The starting design is a nanobody directed at the human iron-sulfur cluster assembly enzyme ISCU, and the modelling cannot settle on how it sits against this target. All structures and binding outcomes described here are computed predictions, with no experimental measurements behind them.

The target sequence is: YHKKVVDHYENPRNVGSLDKTSKNVGTGLVGAPACGDVMKLQIQVDEKGKIVDARFKTFGCGSAIASSSLATEWVKGKTVEEALTIKNTDIAKELCLPPVKLHCSMLAEDAIKAALADYKLKQEPKKGEAEKK

The starting nanobody is: EVQLVESGGGLVQPGGSLTLSCAASGSDFSLDVMAWYRQAPGKKRELVAGILRGGNTIYMDSVKGRFTISRDNAKNSVYLQMNSLRAEDTAVYYCAADTDLLNPHGDDFDYWGQGTLVTVSS

The two are predicted to dock like this:
């Protein structure tokens, strides 16, 4: 492992959970059954649309833990719109991931997007209700 | 509150097989993660295998290909099929569960069983 991966693996940032039932918390749970890696990434967004907290728990290898740890660091302080611009290639470059571990950065990007999508869905329940058709 | 009850431990010969079972009771919530840990005498408790509600699994390297974790979400139960057992598999096996995902290098499960002893001896 590259020294940045080892640092995030041994000293993971923002490990933990947020209340997934809260309206201001978005939860992304992503994984591939065949590889065993699963990431949960949660964001807490304030009334201005800024991510003020991010937490993760990852069931997987060291590169998967490092990717989700870095992802939580990068989304904190960003708006929802800014966090959507984070790409797996940026994560992979920062961690110097070898080709066989690139799926870990892809999973981290997917976790960010899933968390943001979950958050957005919670913000528009009246508009999103299909029953009014 | 969740209560975990293990069963299926016992004495088995090297090369033999056992199936461990663990049933969760006391709540209607879905468990996100269930796992088997083991603790051999004088050693730290270590993850053996884990399984998520969606079916994702992980295994420690020394049990890959010999052990299979599975779950029945309707029964809130997890199973460990142990094949080709070796003397080093001798340990107390613990069921663990959580309503949340866990990092594999931590013992931060909220719910633990009492353990079931597996002894592999000729």
């Amino acid at each position: 492992y590259h020294k940045k991966v080892v640092d995030h693996y041994e000293n993971p940032r923002n490990v933990g959970s947020l209340d997934k039932t809260s309206k201001n918390v978005g939860t992304g749970l992503v994984g591939a059954p065949a590889c065993g890696d699963v990431m949960k990434l949660q964001i807490q967004v304030d009334e201005k649309g800024k991510i003020v907290d991010a937490r993760f728990k990852t069931f997987g290898c060291g590169s998967a833990i490092a990717s989700s740890s870095l992802a939580t660091e990068w989304v904190k302080g960003k708006t929802v719109e800014e966090a959507l611009t984070i790409k797996n290639t940026d994560i992979a470059k920062e961690l110097c991931l070898p080709p066989v571990k690139l799926h870990c950065s892809m999973l981290a990007e997917d976790a960010i997007k899933a968390a943001l999508a979950d958050y957005k869905l919670k913000q528009e329940p009246k508009k999103g209700e299909a029953e009014k058709k | 509150e969740v209560q975990l009850v293990e069963s299926g431990g016992g004495l088995v010969q090297p090369g033999g097989s056992l199936t461990l079972s663990c049933a969760a009771s006391g709540s209607d919530f879905s468990l996100d993660v269930m796992a088997w840990y083991r603790q051999a005498p004088g050693k730290k408790r270590e993850l053996v295998a884990g399984i998520l509600r969606g079916g994702n699994t992980i295994y420690m390297d020394s049990v890959k290909g010999r052990f299979t974790i599975s779950r029945d979400n309707a029964k809130n139960s997890v199973y460990l099929q142990m094949n080709s057992l070796r003397a080093e598999d001798t340990a107390v096996y613990y069921c663990a569960a959580d309503t949340d995902l866990l990092n594999p290098h931590g013992d931060d499960f909220d719910y633990w069983g009492q353990g079931t002893l597996v002894t592999v001896s000729s």

Residues are numbered sequentially along each chain, without an antibody numbering scheme. Each step edits the binder that is the running best, initially the starting design.

In the first step, tryptophan in place of Leu102 and serine in place of His105, both in CDR3, appear to have no real effect on predicted binding. One edit adds a large aromatic ring, while the other trades a ring for a small polar group. Neither the old nor the new binder docks reliably, so there are no contacts to compare, and the edits are dropped.

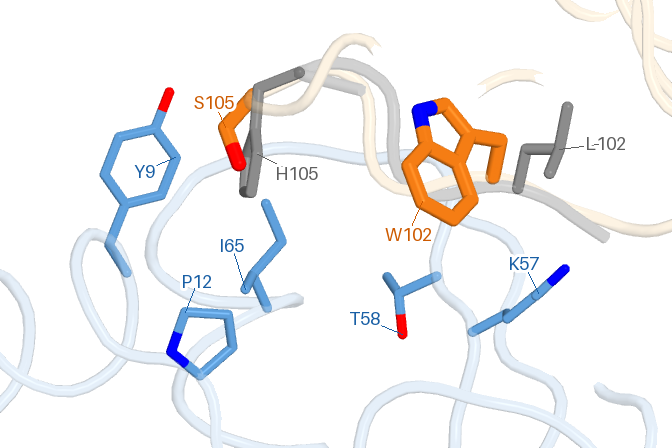
Serine in place of His105 and tryptophan in place of Leu102, with old side chains in gray, new ones in orange, and target Tyr9, Pro12, Lys57, Thr58 and Ile65 in blue. Throughout, dashed lines are the polar contacts of just the one model drawn; the text follows the consensus of the predictions, so the two can differ.

Carrying threonine in place of Asn103 in CDR3, the binder forms a modelled interaction that roughly matches that of the running best. Threonine adds a branch and a methyl group but keeps the position small and polar. The binder's placement remains uncertain, and Asn103 stays.

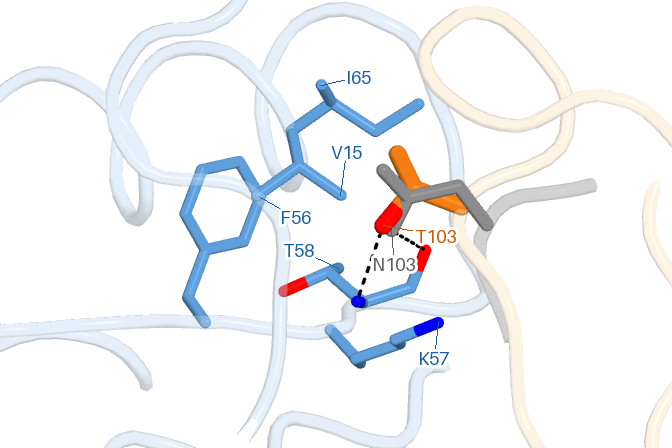
Threonine in place of Asn103, with target Val15, Phe56, Lys57, Thr58 and Ile65.

Relative to the running best, isoleucine in place of Leu101 and proline in place of Leu102 seem to leave predicted complex formation unaffected. These CDR3 edits keep the side chains nonpolar while restricting the backbone. No dependable binding arrangement emerges, and neither is kept.

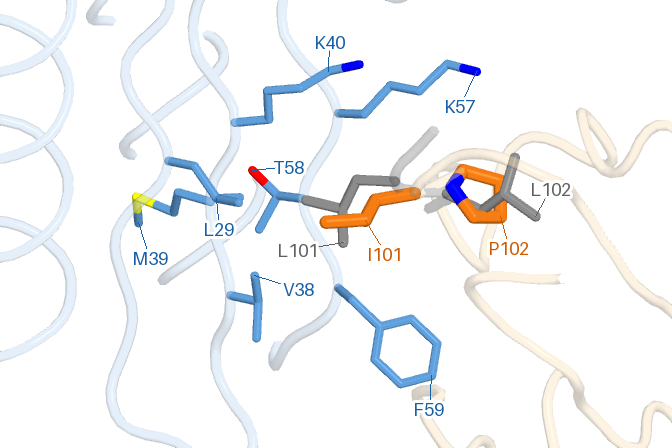
Isoleucine in place of Leu101 and proline in place of Leu102, with target residues including Leu29, Val38, Lys40, Lys57 and Phe59.

The binder bearing asparagine in place of Leu52 and glycine in place of Asn56 in CDR2, plus glycine in place of Leu101 and alanine in place of Pro104 in CDR3, is predicted to slightly underperform the running best. The set removes nonpolar surface and may loosen both loops, though there are no trustworthy contacts to confirm either explanation. It is discarded.

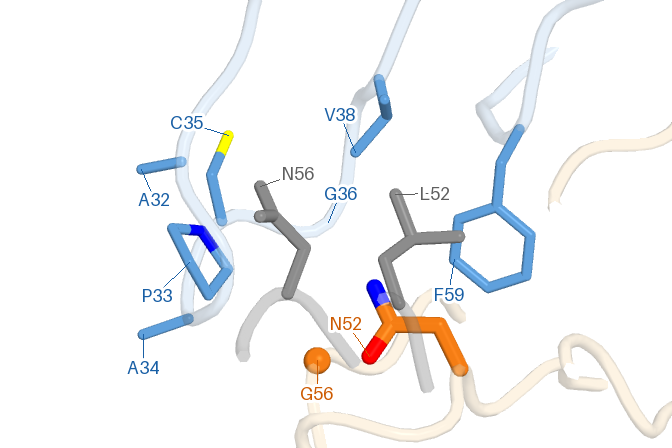
Glycine in place of Asn56 and asparagine in place of Leu52, with target residues including Cys35, Gly36, Val38 and Phe59.

Consider next glutamine in place of Asp108 in CDR3. It is predicted to hurt binding. The edit removes a negative charge and lengthens the side chain, which suggests that a short acidic group is useful here. Neither version is placed firmly enough to identify a partner on the target, and the aspartate stays.

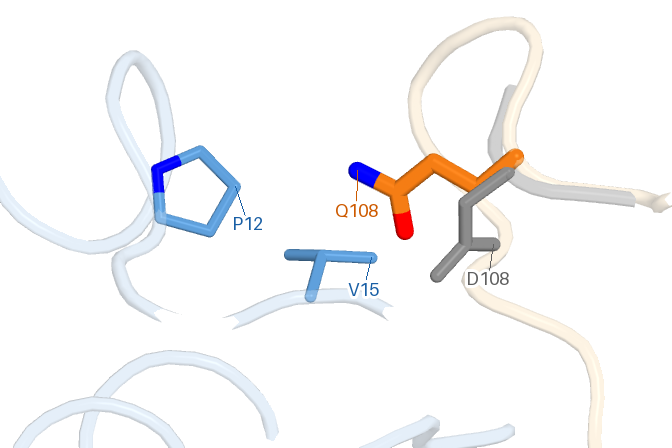
Glutamine in place of Asp108, with the old binder laid onto the new pose and target Pro12 and Val15 drawn.

Taken alone, the variant with methionine in place of Thr57 in CDR2 is expected to bind about as tightly as the running best. The longer, more hydrophobic side chain leaves the docking unresolved, so the starting design remains the running best.

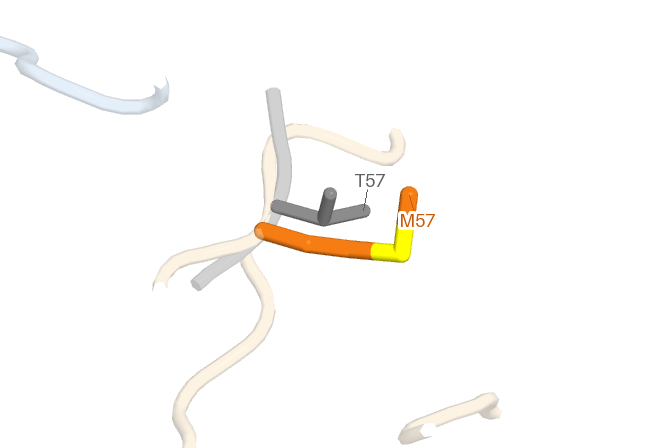
Methionine in place of Thr57, with no target residue close enough to be drawn.

In the next step, leucine in place of Ile58 in CDR2, together with glutamate in place of Asp100, tyrosine in place of His105 and glycine in place of Asp107 in CDR3, appears to make little difference to computed binding. There is still no clear interface to inspect. The set is dropped, although a neutral total can conceal edits that offset one another.

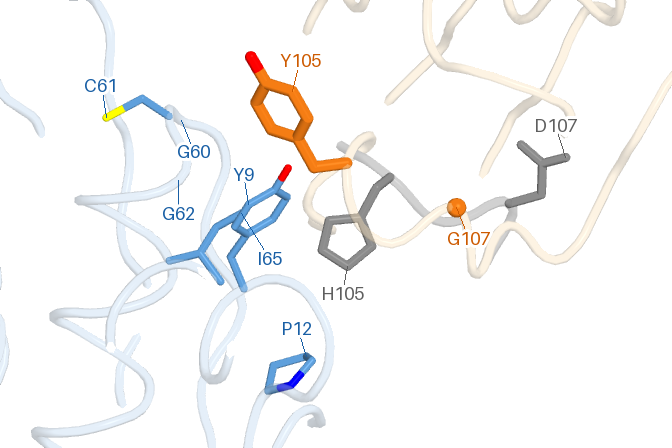
Tyrosine in place of His105 and glycine in place of Asp107, with target residues including Tyr9, Pro12, Cys61 and Ile65.

Carrying glutamine in place of both Asn56 and Thr57 in CDR2, with threonine in place of Pro104 and tyrosine in place of His105 in CDR3, the binder forms a predicted interaction weaker than that of the running best. Both sets that replace Pro104 have lost ground, so its rigid ring may help shape the loop. With several edits at once and no settled geometry, that remains a guess, and none is retained.

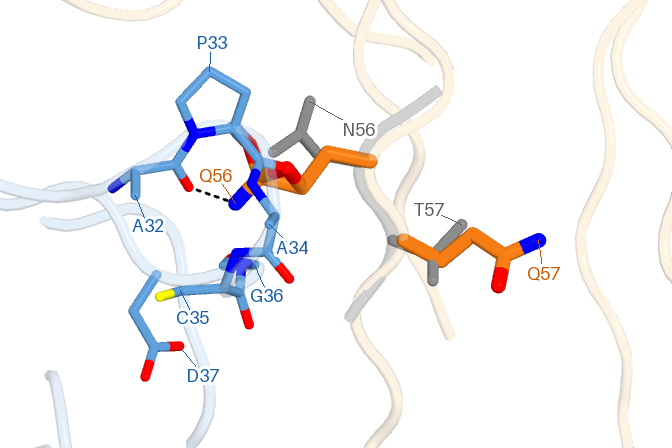
Glutamine in place of Asn56 and Thr57, with the old binder laid onto the new pose and target Ala32 through Asp37 drawn.

Relative to the running best, valine in place of Leu102 and isoleucine in place of Asn103, both in CDR3, seem to favor complex formation in the model. The binder now takes up a defined position. Its Ile103 rests against target Val15, Phe56, Lys57 and Ile65, while its Val102 only grazes target Lys57, Thr58 and Phe59.

That largely nonpolar patch plausibly suits isoleucine better than either asparagine or the threonine tried earlier, since burying a polar group costs it its bonds to water. The contacts point toward Ile103, but neither edit is tested alone. Both enter the new running best.

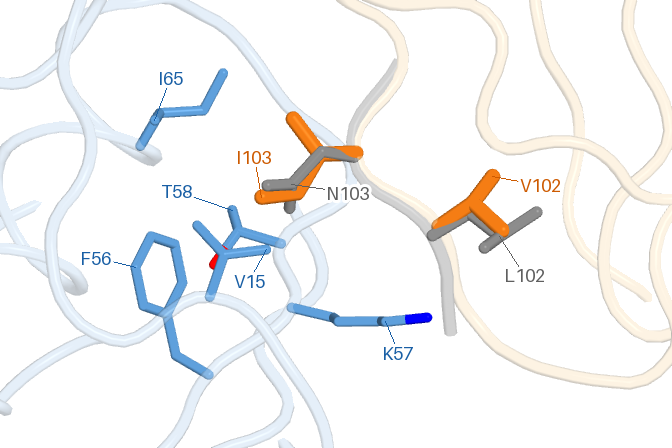
Isoleucine in place of Asn103 and valine in place of Leu102, with target Val15, Phe56, Lys57, Thr58 and Ile65.

The binder bearing leucine in place of Ile58 in CDR2, along with leucine in place of both His105 and Gly106 and alanine in place of Asp110 in CDR3, is predicted to outperform the running best by a wide margin. Where His105 meets only target Tyr9, Leu105 also reaches target Cys61 and Ile65. Gly106 has no lasting contact, whereas Leu106 lies against target Pro12. Binder position 58 touches target Phe59 and Gly60 both before and after, and position 110 has no steady partner in either form.

Elsewhere, the binder's unedited Asn56 gains a hydrogen bond to the backbone of target Gly36. A broader hydrophobic face on CDR3 is a likely reason for the gain, though the credit belongs to the set, and all four edits are carried forward.

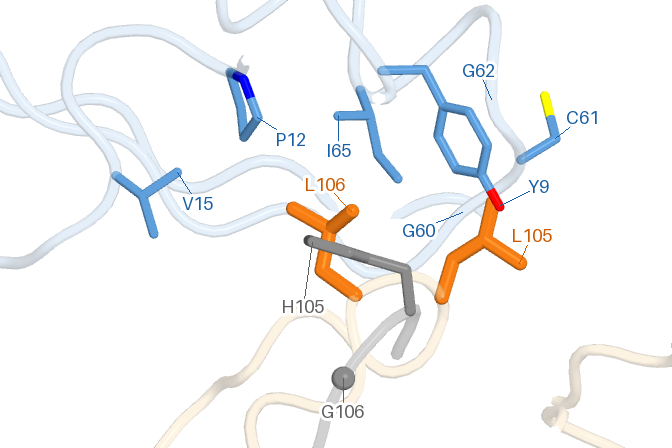
Leucine in place of His105 and Gly106, with target residues including Tyr9, Pro12, Cys61 and Ile65.

Consider next tryptophan in place of Gly50 in CDR2 and tyrosine in place of Asp108 in CDR3. Together they are predicted to hurt binding severely. In the running best, Gly50 just brushes target Phe59, and Asp108 forms a salt bridge with target Lys57. After the edits, the binder can no longer be placed reliably. Losing the charge pair would fit the earlier setback with glutamine, but tryptophan may also crowd the interface. Both edits are rejected.

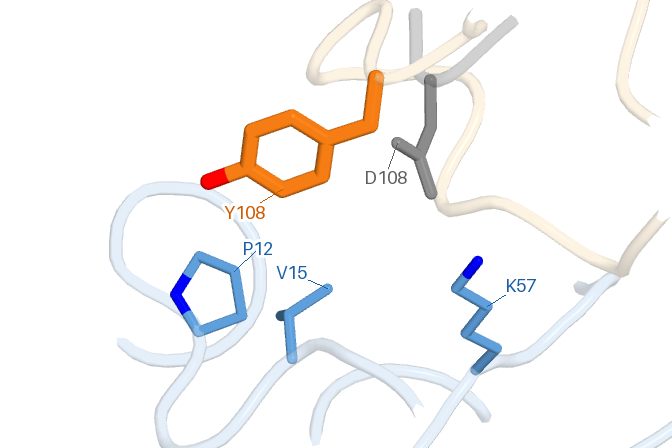
Tyrosine in place of Asp108, with target Pro12, Val15 and Lys57.

Taken alone, the variant with histidine in place of Asn56 in CDR2 may well bind as tightly as the running best, according to the prediction. Asparagine touches target Gly36 and hydrogen bonds to its backbone. Histidine gives up that bond but lies against both Gly36 and Val38 of the target, so added packing may offset the loss. Asn56 is retained.

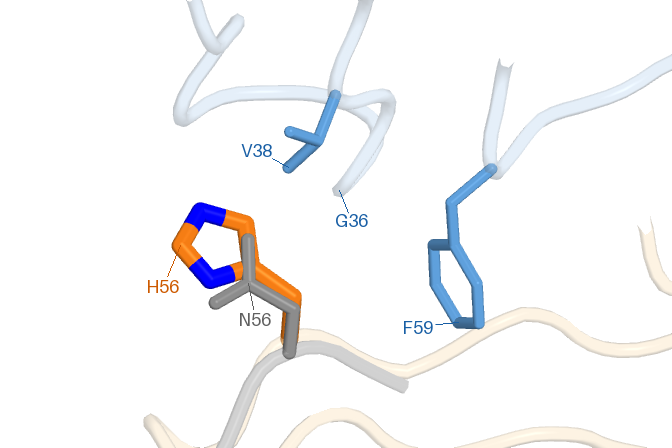
Histidine in place of Asn56, with target Gly36, Val38 and Phe59.

In the next step, methionine in place of Leu58 in CDR2 appears to improve predicted binding slightly. Both side chains sit against target Phe59 and Gly60, so the contacts do not explain the difference. The more flexible methionine may fit the aromatic ring and neighboring backbone a little more closely. This variant becomes the running best.

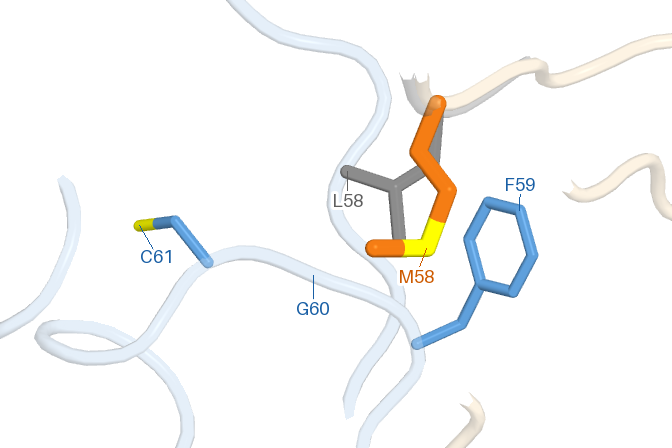
Methionine in place of Leu58, with target Phe59, Gly60 and Cys61.

Carrying valine in place of Leu52, serine in place of Asn56 and phenylalanine in place of Met58 in CDR2, plus tyrosine in place of Asp108 in CDR3, the binder forms a computed interaction far weaker than that of the running best. Each edit alters an existing contact: Leu52 with target Val38 and Phe59, Asn56 with target Gly36, Met58 with target Phe59 and Gly60, and Asp108 with target Lys57. The variant has no dependable placement. Removing Asp108 again accompanies a loss, though the CDR2 edits may share the blame, and none is kept.

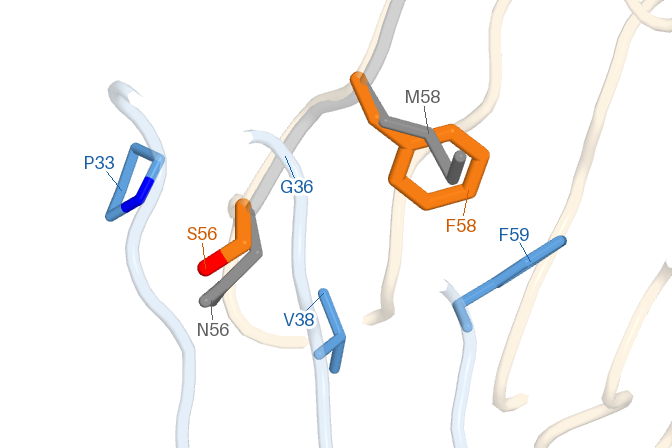
Phenylalanine in place of Met58 and serine in place of Asn56, with the old binder laid onto the new pose and target Pro33, Gly36, Val38 and Phe59 drawn.

The best design overall differs from the start by Met58, Val102, Ile103, Leu105, Leu106 and Ala110. It is predicted to bind far better than the starting nanobody, although confidence in its modelled interface is only moderate.

Its sequence is: EVQLVESGGGLVQPGGSLTLSCAASGSDFSLDVMAWYRQAPGKKRELVAGILRGGNTMYMDSVKGRFTISRDNAKNSVYLQMNSLRAEDTAVYYCAADTDLVIPLLDDFAYWGQGTLVTVSS

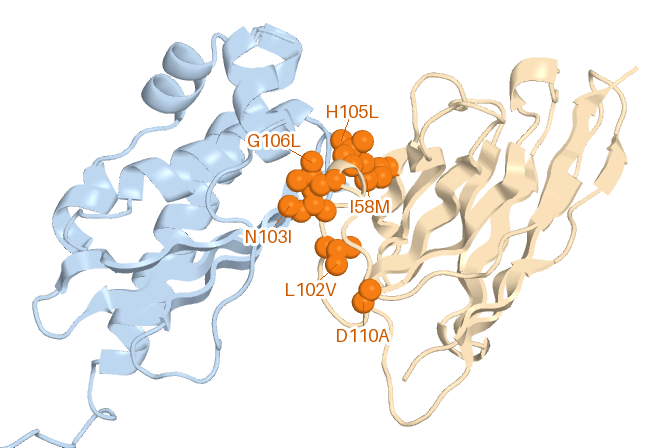
The whole final complex, with the target in pale blue, the binder in pale orange and the side chains that differ from the start as orange spheres.

Against ISCU, the predictions favor a binder with a hydrophobic CDR3 face. Branched aliphatic side chains suit it: Ile103 against target Val15, Phe56, Lys57, Thr58 and Ile65; Leu105 against target Tyr9, Cys61 and Ile65, with a hydrogen bond from its own backbone to Tyr9; and Leu106 against target Tyr9 and Pro12. These residues arrive in grouped edits, so their individual shares are unknown. A second nonpolar cluster gathers binder Val33, Leu52, Met58 and Pro104 around target Phe59, with methionine slightly preferred to leucine at position 58.

The favored design also pairs acidic side chains with the target's lysines, binder Asp108 with Lys57 and binder Asp100 with Lys40, while binder Leu101 leans on Lys57. Binder position 56, beside target Gly36, accepts asparagine or histidine. The predictions argue most consistently against replacing Asp108, since every variant lacking it fares worse. They also suggest caution with bulky aromatics at binder positions 50 and 58 and with replacing Leu52 or Pro104, although those edits are seen only in combination with others.